Scientist: The target is Immunity protein 10 from Gammaproteobacteria: MGTFAFEAKSVAIEQPVGEFHLVGFADSEFNTNIYLMLQRALEFDDQDVELGMDTYHVEWCGQESSGYGGISQFVLKTNCAEITFSPNTAETLDGLVRLFISFQLSPSEHLALRAALTSIFEGSGCLVVAGA

The starting design is an 81-residue minibinder: MKKKKPKISPAKEEYETEKYDIVVFKQVVQIIPLGGNLKPSDQMPAKIIPEDITEEELKIVLKKVFSQQGVSEEEIKKILQ

The two are predicted to dock like this:
Amino acid sequence: MGTFAFEAKSVAIEQPVGEFHLVGFADSEFNTNIYLMLQRALEFDDQDVELGMDTYHVEWCGQESSGYGGISQFVLKTNCAEITFSPNTAETLDGLVRLFISFQLSPSEHLALRAALTSIFEGSGCLVVAGA
Amino acid sequence: MKKKKPKISPAKEEYETEKYDIVVFKQVVQIIPLGGNLKPSDQMPAKIIPEDITEEELKIVLKKVFSQQGVSEEEIKKILQ
């Protein structure tokens, strides 16, 4: 896999009250085949911390390609995102090392996306917001 | 599946079945085993959906999810009836 690129025709942003943040990039709104889904619980208990589940969750094109943490850099640009995964995480994600996602968002949708990603990546230090 | 009033804001709709609670948000549907939490896990599938998904379209999405998890066609019919 290594490096992959796709256009996200759907960018989902959800925050069920008191539960979690979710951002999804999907190749279509219906019957998605290619997607990256990021989720983060609002609170972690002692079991979450002990099991290494006290961070965001990443799912790439299927539940079998998922895990907690592992993004070394997430660059958010106006119309795209460039994502680099750590080597250990790349093995979990079917060999995905670099991911390029393009999208078309209004300024208000982009602000919502940026806010959601800021919450998801809180404490991880991987989010970079860039102008291009 | 039986429509019920959503307990989780900002859910648009929620459906109850014998084994699952199906929670529909603006762009995502979550399938939660009864008694489970909304924490991300391999056992709580989420699927991206269109904002104006119909109930018939939702059943198509759910059928695909349950099939991918190995649920039999006959059990899927019972869940979605």
């Amino acid at each position: 896999m290594g490096t992959f690129a796709f256009e996200a025709k759907s960018v989902a942003i959800e925050q069920p009250v008191g539960e979690f943040h979710l951002v999804g990039f999907a190749d279509s709104e219906f019957n998605t085949n290619i997607y990256l889904m990021l989720q983060r619980a609002l609170e972690f208990d002692d079991q979450d911390v002990e099991l290494g589940m006290d961070t965001y969750h990443v799912e790439w094109c299927g539940q079998e390609s998922s895990g907690y943490g592992g993004i070394s850099q997430f660059v958010l640009k106006t119309n795209c995102a460039e994502i680099t995964f750590s080597p250990n995480t790349a093995e979990t994600l079917d060999g995905l090392v670099r991911l390029f996602i393009s999208f078309q968002l209004s300024p208000s949708e982009h602000l919502a996306l940026r806010a959601a990603l800021t919450s998801i990546f809180e404490g991880s230090g991987c989010l970079v917001v860039a102008g291009a | 599946m039986k429509k019920k009033k959503p307990k989780i804001s900002p859910a648009k709709e929620e459906y109850e079945t014998e084994k699952y609670d199906i929670v529909v948000f603006k762009q995502v549907v979550q399938i939660i085993p009864l008694g489970g939490n909304l924490k991300p896990s391999d056992q709580m599938p989420a699927k991206i959906i269109p904002e104006d998904i119909t109930e018939e379209e939702l059943k198509i999405v759910l059928k695909k999810v349950f099939s991918q998890q190995g649920v039999s066609e006959e059990e899927i019919k019972k869940i979605l009836q």

Where do they meet?

Colleague: The binder covers target strands carrying Ala12, Glu14, Leu22, Gly24 and Met37, and reaches loops bearing Phe20, Phe30 and Gln63. The target's Asp45 and Asp48 add an acidic patch. All structures and binding effects here are computed predictions, not experimental measurements.

Scientist: With the starting design as the template, what does Gln27Tyr do? The glutamine hydrogen-bonds to the backbone of target Val11, rests on Ala12, and makes a backbone hydrogen bond with Glu14.

Colleague: It is predicted to weaken binding. The variant has no reliable bound arrangement, so its contacts are unknown. A tyrosine ring probably cannot reproduce the way the flexible amide meets the target's backbone.

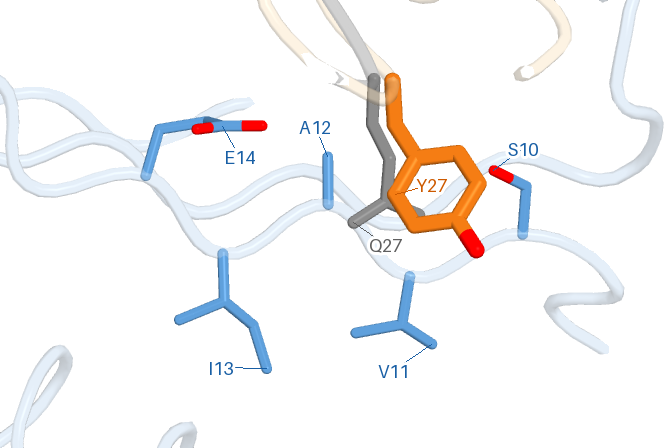
Gln27Tyr, with the old side chain in gray, the new one in orange, and target residues Ser10 to Glu14 in blue. Each close-up shows one of several predicted models, with close polar atoms joined by dashes; the text follows the consensus of the predictions, so the two can differ.

Scientist: Binder Ile49, in a loop, only grazes target Glu29. What about Ile49Arg?

Colleague: Predicted affinity is lower, and the binder's placement becomes uncertain. An arginine near a glutamate might suggest a salt bridge, but proximity does not guarantee one. The faint original contact does not explain the loss.

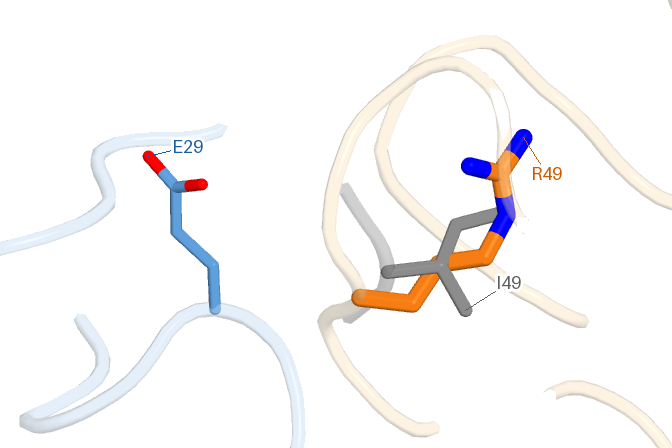
Ile49Arg beside the target's Glu29.

Scientist: And Lys26His? That loop lysine has a backbone hydrogen bond with target Glu14.

Colleague: Predicted binding is reduced, with no dependable structure to inspect. Histidine has the same backbone groups, so the cause may be indirect, perhaps a shift in loop shape or less positive charge near the glutamate.

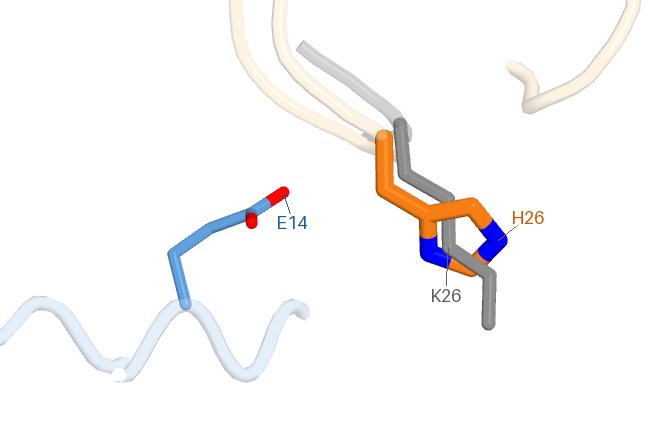
Lys26His with target Glu14.

Scientist: Ile48 sits on a binder strand, against target Ala12 and Gly24. How does Ile48Glu fare?

Colleague: The modelled interface deteriorates sharply, and no convincing complex emerges. Alanine and glycine leave a shallow nonpolar surface that isoleucine can cover. A carboxylate there would probably shed water without finding a compensating partner.

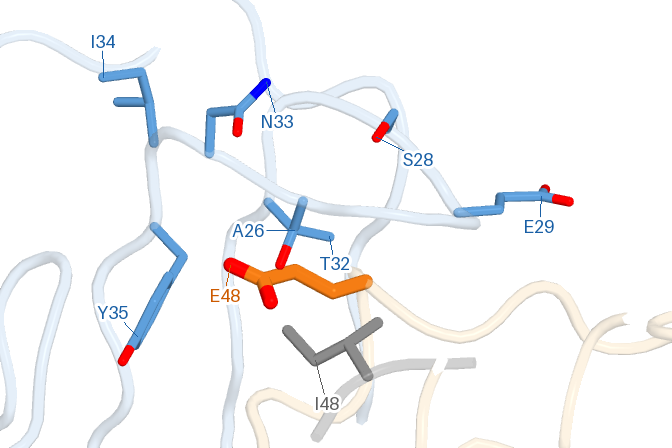
Ile48Glu laid onto the template's pose, near target Ala26, Glu29, Thr32 and Tyr35.

Scientist: Suppose Ile48His is paired with Val28Met. Besides the isoleucine, that replaces a strand valine lying against target Glu14 and Leu22.

Colleague: Predicted affinity is much lower, and neither new side chain can be placed with confidence. Histidine may be too polar for its patch, or methionine too long for its space, but the pair does not separate those possibilities.

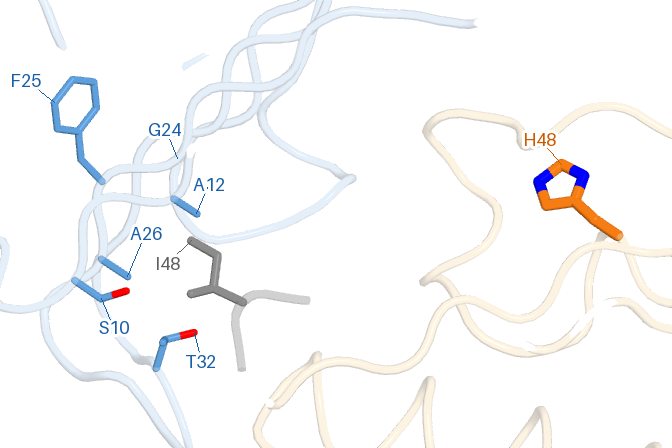
Ile48His overlaid on the template's pose, with target Ala12, Gly24, Phe25 and Ala26.

Scientist: The binder's loop residue Lys39 forms salt bridges with target Asp45 and Asp48. What happens with Lys39Tyr?

Colleague: This change is predicted to weaken binding. The bound geometry is unresolved, but a neutral tyrosine cannot form salt bridges, so lost charge pairing is the likely cost.

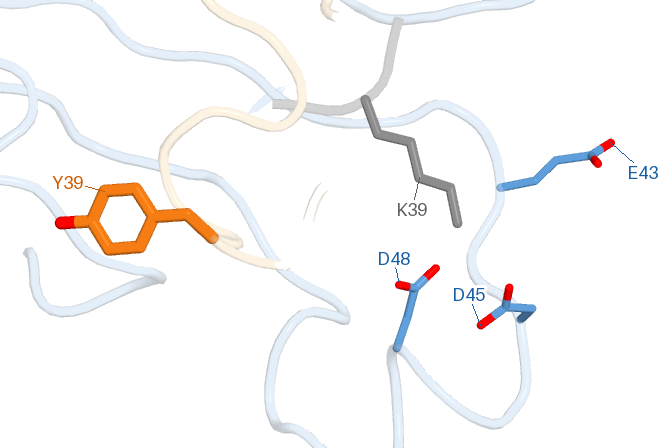
Lys39Tyr placed on the template's pose, beside target Glu43, Asp45 and Asp48.

Scientist: What about Lys47Val, where the strand lysine just brushes target Tyr35?

Colleague: Predicted binding is reduced, and the complex is too uncertain to read contacts from. Valine generally suits strands, but it may be too short to reach the tyrosine.

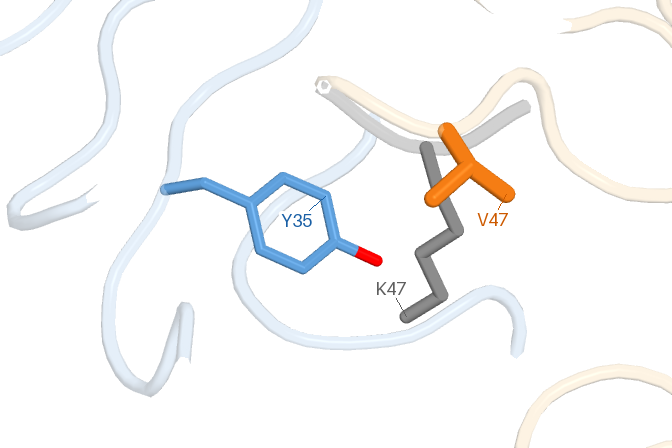
Lys47Val next to target Tyr35.

Scientist: Back at binder Gln27, with its hydrogen bond to the backbone of target Val11, what does Gln27Asp do?

Colleague: It is predicted to weaken binding greatly, leaving no trustworthy pose. Aspartate is shorter, lacks the amide's hydrogen-bond donor, and brings negative charge near target Glu14. Taken with the tyrosine result, this suggests that glutamine's reach and bonding pattern both matter.

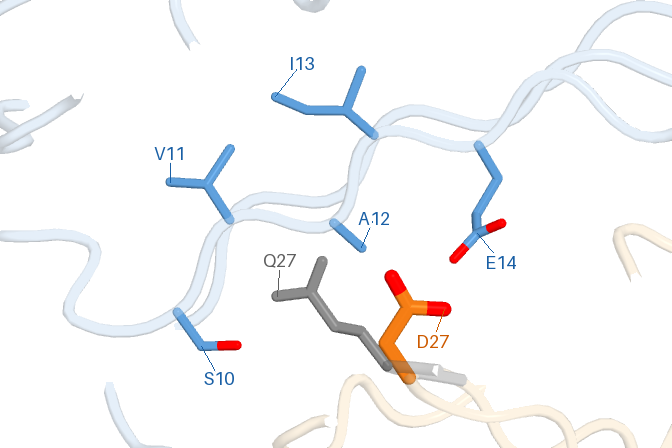
Gln27Asp alongside target residues Ser10 to Glu14.

Scientist: Binder Pro45 lies in a strand, lightly touching target Gln63, while Pro50 lies in a loop against target Glu29 and Phe30. What if Pro45Asn and Pro50Tyr come together?

Colleague: The modelled interface deteriorates severely, with no clear docking arrangement. Tyrosine might disrupt the fit against target Phe30, and replacing either proline could reshape the backbone. Neither change can be blamed alone.

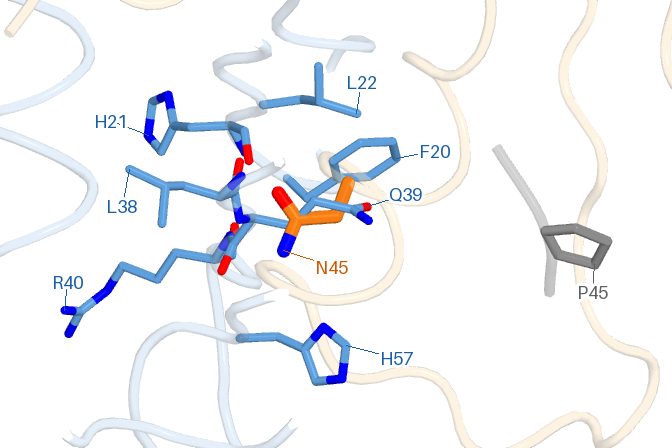
Pro45Asn laid onto the template's pose, with target Phe20, Leu22, Gln39 and His57.

Scientist: How about Phe25Ile? The binder's loop phenylalanine leans on target Glu14 and Pro16.

Colleague: Predicted affinity is lower, and where the isoleucine would sit is unclear. Aromatic rings often stack well against proline, so a branched side chain may fit less well despite being hydrophobic too.

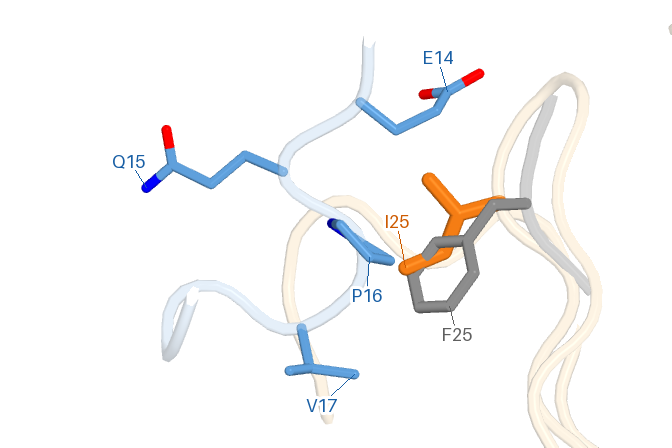
Phe25Ile with target Glu14, Gln15, Pro16 and Val17.

Scientist: What does Pro45Gly do by itself, given that proline's marginal contact with target Gln63?

Colleague: Predicted binding is greatly improved, and this variant becomes the template. Glycine itself still hardly meets Gln63. Elsewhere, binder Ser41 gains a backbone hydrogen bond with target Tyr68, binder Gln43 hydrogen-bonds to target Gln39, and binder Gln27 settles against target Glu14 as binder Phe25 loses that contact. Proline restricts the backbone and often distorts strands, so glycine plausibly lets the neighbouring loop fit more closely.

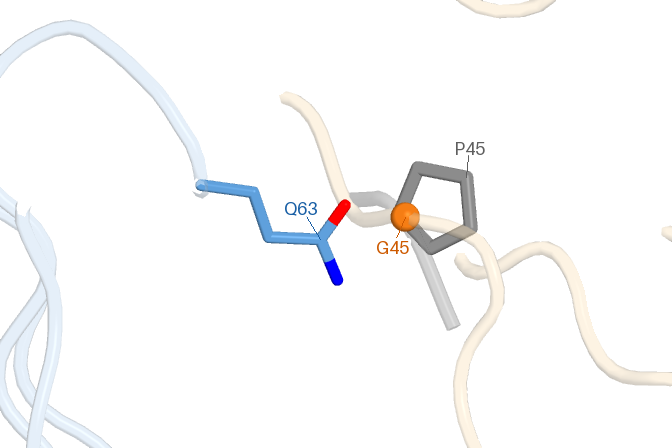
Pro45Gly near target Gln63.

Scientist: On that template, the binder's helix residue Glu57 rests against target Phe30. What follows from Glu57Phe?

Colleague: Predicted affinity is far lower, and the binder has no well-defined position. Neighbouring aromatic rings need space and a suitable angle to stack, and this spot may not accommodate a bulky, rigid ring.

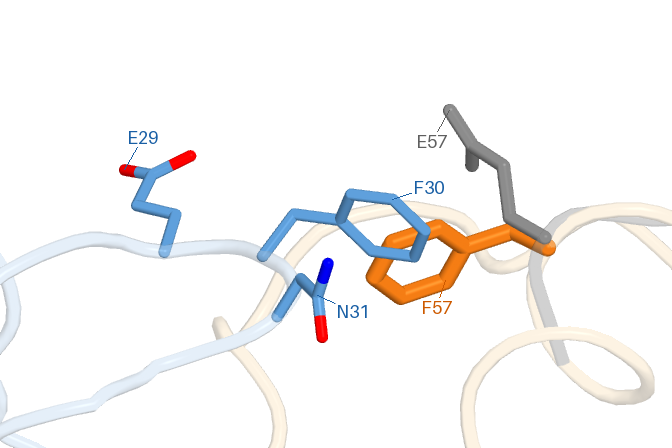
Glu57Phe overlaid on the template's pose, by target Glu29, Phe30 and Asn31.

Scientist: In the current template, binder Lys47 hydrogen-bonds to target Tyr35. What about Lys47Met?

Colleague: That is predicted to strengthen binding, and it is carried forward. Methionine lies against Tyr35 in place of the hydrogen bond, while binder Lys64 loses its bond to target Asn31. A long, flexible nonpolar chain seems to suit the ring, which fits the idea that valine lacks the reach.

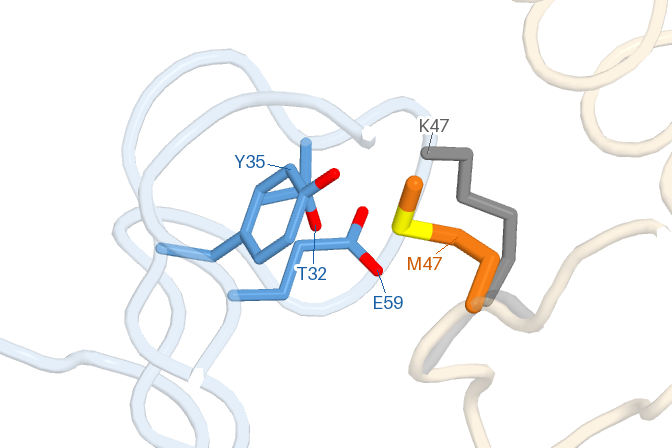
Lys47Met among target Thr32, Tyr35 and Glu59.

Scientist: Consider Val28Leu with Met44Arg. The valine contacts target Glu14 and Leu22, and the methionine, also in a strand, has a backbone hydrogen bond with target Gln63.

Colleague: Together they are predicted to weaken binding substantially, and no contacts can be assigned reliably. Both variants that enlarge binder Val28 fare badly, hinting at limited room, but each includes another change. Here the arginine could equally be responsible.

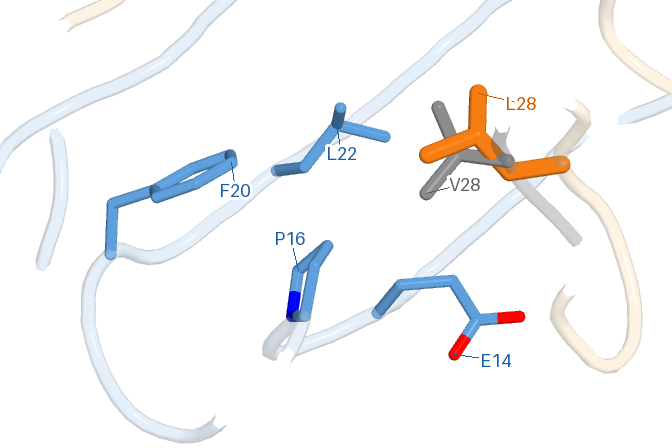
Val28Leu with target Glu14, Pro16, Phe20 and Leu22.

Scientist: What does Glu57Leu do to the helix contact with target Phe30?

Colleague: Predicted binding is essentially unchanged, so the template keeps glutamate. Leucine also rests on Phe30. Binder Phe25 regains target Glu14 and binder Ser41 adds contacts with target Tyr68, but binder Gln27 loses its packing against Glu14, and the hydrogen bonds from binder Gln43 to target Gln39 and binder Met44 to target Gln63 disappear. These shifts may cancel. The charge at position 57 looks dispensable, pointing to size or shape as phenylalanine's problem.

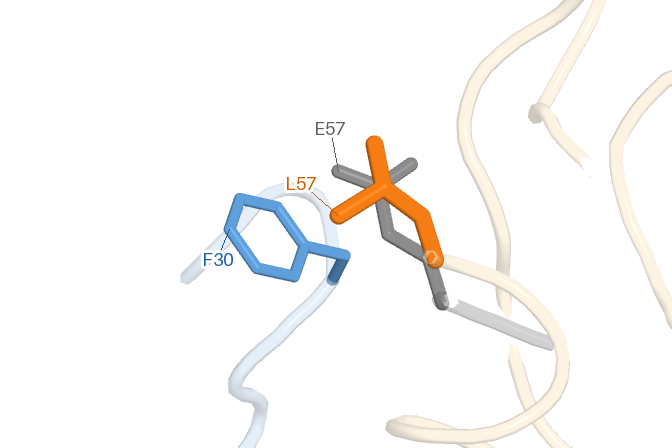
Glu57Leu beside target Phe30.

Scientist: And Gln30Phe with Met44Phe? The strand glutamine touches target Phe20 and hydrogen-bonds to target Gln39, while the methionine has its backbone bond with Gln63.

Colleague: The modelled interface improves, and both changes enter the template. Binder Phe30 gives up the hydrogen bond but spans target Phe20 and Leu22, and binder Phe44 keeps the backbone bond. Binder Lys39 and Met47 now touch target Ala41 and Thr32, respectively, and binder Lys64 bonds to target Asn31 again. Fuller coverage of the hydrophobic patch is a plausible reason, though neither change is isolated.

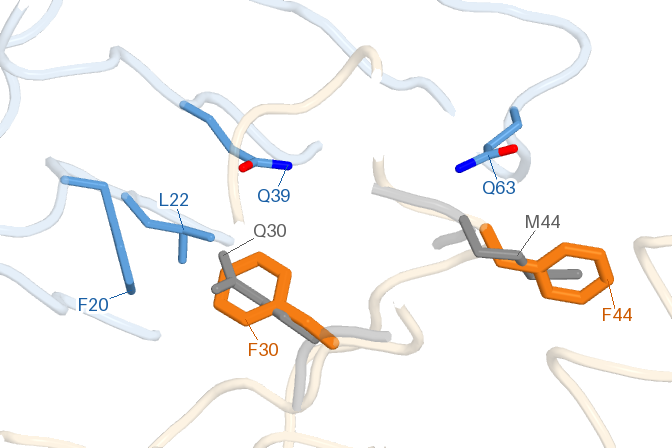
Gln30Phe and Met44Phe with target Phe20, Leu22, Gln39 and Gln63.

Scientist: Binder Pro10, in a loop, now lies against target Pro16 and Glu19. How does Pro10Gly compare?

Colleague: Predicted affinity is higher, so the template takes the glycine. It only skims Pro16, and binder Ile8 loses contact with Glu19. The contacts do not explain the gain, although a freer loop might relieve strain.

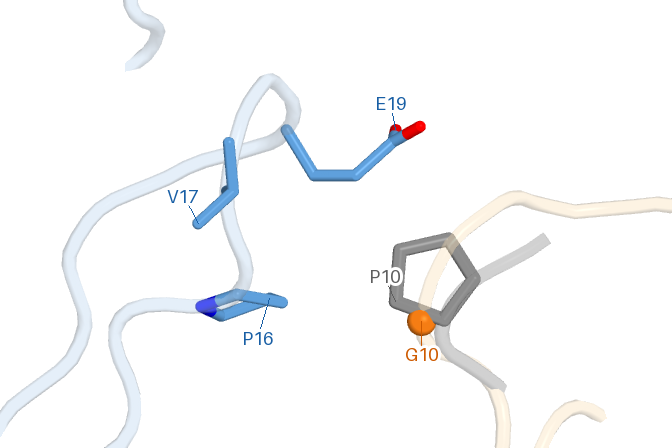
Pro10Gly near target Pro16, Val17 and Glu19.

Scientist: What about Gln43Thr? That loop glutamine hydrogen-bonds to target Gln39 and has a backbone bond with target Gln63.

Colleague: Predicted binding stays about the same, and the template retains glutamine. Threonine keeps the backbone bond and trades the Gln39 hydrogen bond for one to Gln63. Binder Lys39 regains a salt bridge with target Asp45, while binder Phe30 loses touch with target Leu22. The exchange appears roughly even.

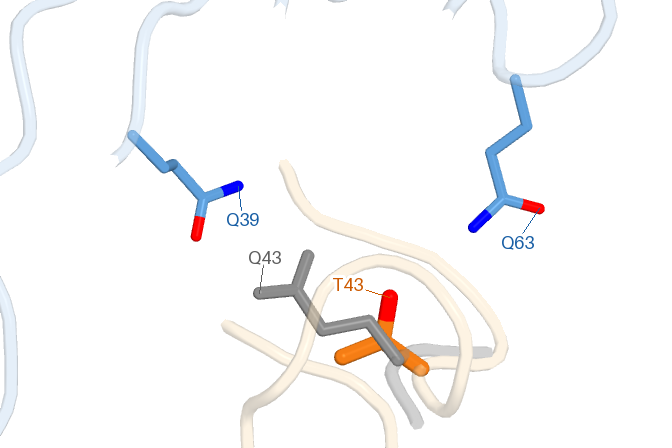
Gln43Thr with target Gln39 and Gln63.

Scientist: Which design comes out best overall?

Colleague: The one combining Pro10Gly, Gln30Phe, Met44Phe, Pro45Gly and Lys47Met. Its interface is modelled with confidence, and its predicted binding is greatly improved over the start: MKKKKPKISGAKEEYETEKYDIVVFKQVVFIIPLGGNLKPSDQFGAMIIPEDITEEELKIVLKKVFSQQGVSEEEIKKILQ

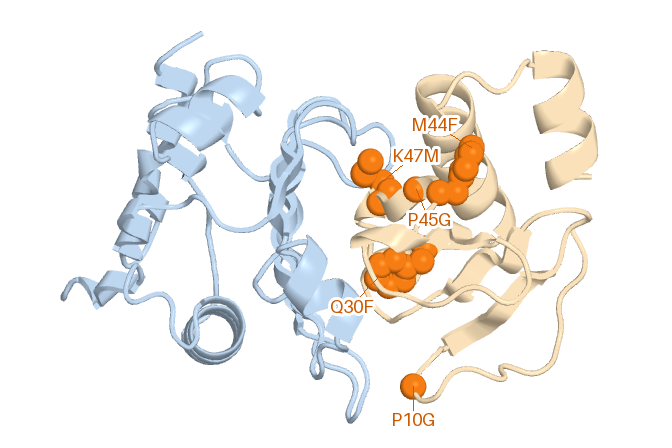
The whole final complex, with the target pale blue, the binder pale orange, and side chains that differ from the start as orange spheres.

Scientist: So what does this target want from a binder?

Colleague: Along the target strand from Val11 to Glu14, the predictions favor glutamine at binder position 27 for backbone hydrogen bonding, with lysine at 26 and an aromatic ring at 25 against target Pro16. They also favor a positive side chain at 39, facing target Asp48.

For nonpolar packing, they favor isoleucine at 48 over target Ala12 and Gly24, and methionine at 47 against target Tyr35. Phenylalanines at 30 and 44 are supported as a pair, the former covering target Phe20 and Leu22. Binder Val28 and Pro50 seem worth keeping, though that evidence comes only from paired changes.

Glycine is preferred to proline at 10 and especially at 45, even though it makes little direct contact. Position 43 accepts glutamine or threonine, and 57 accepts glutamate or leucine. The predictions argue most strongly against acidic residues at 27 or 48 and phenylalanine at 57, and they also disfavor tyrosine at 27 or 39, valine at 47 and arginine at 49.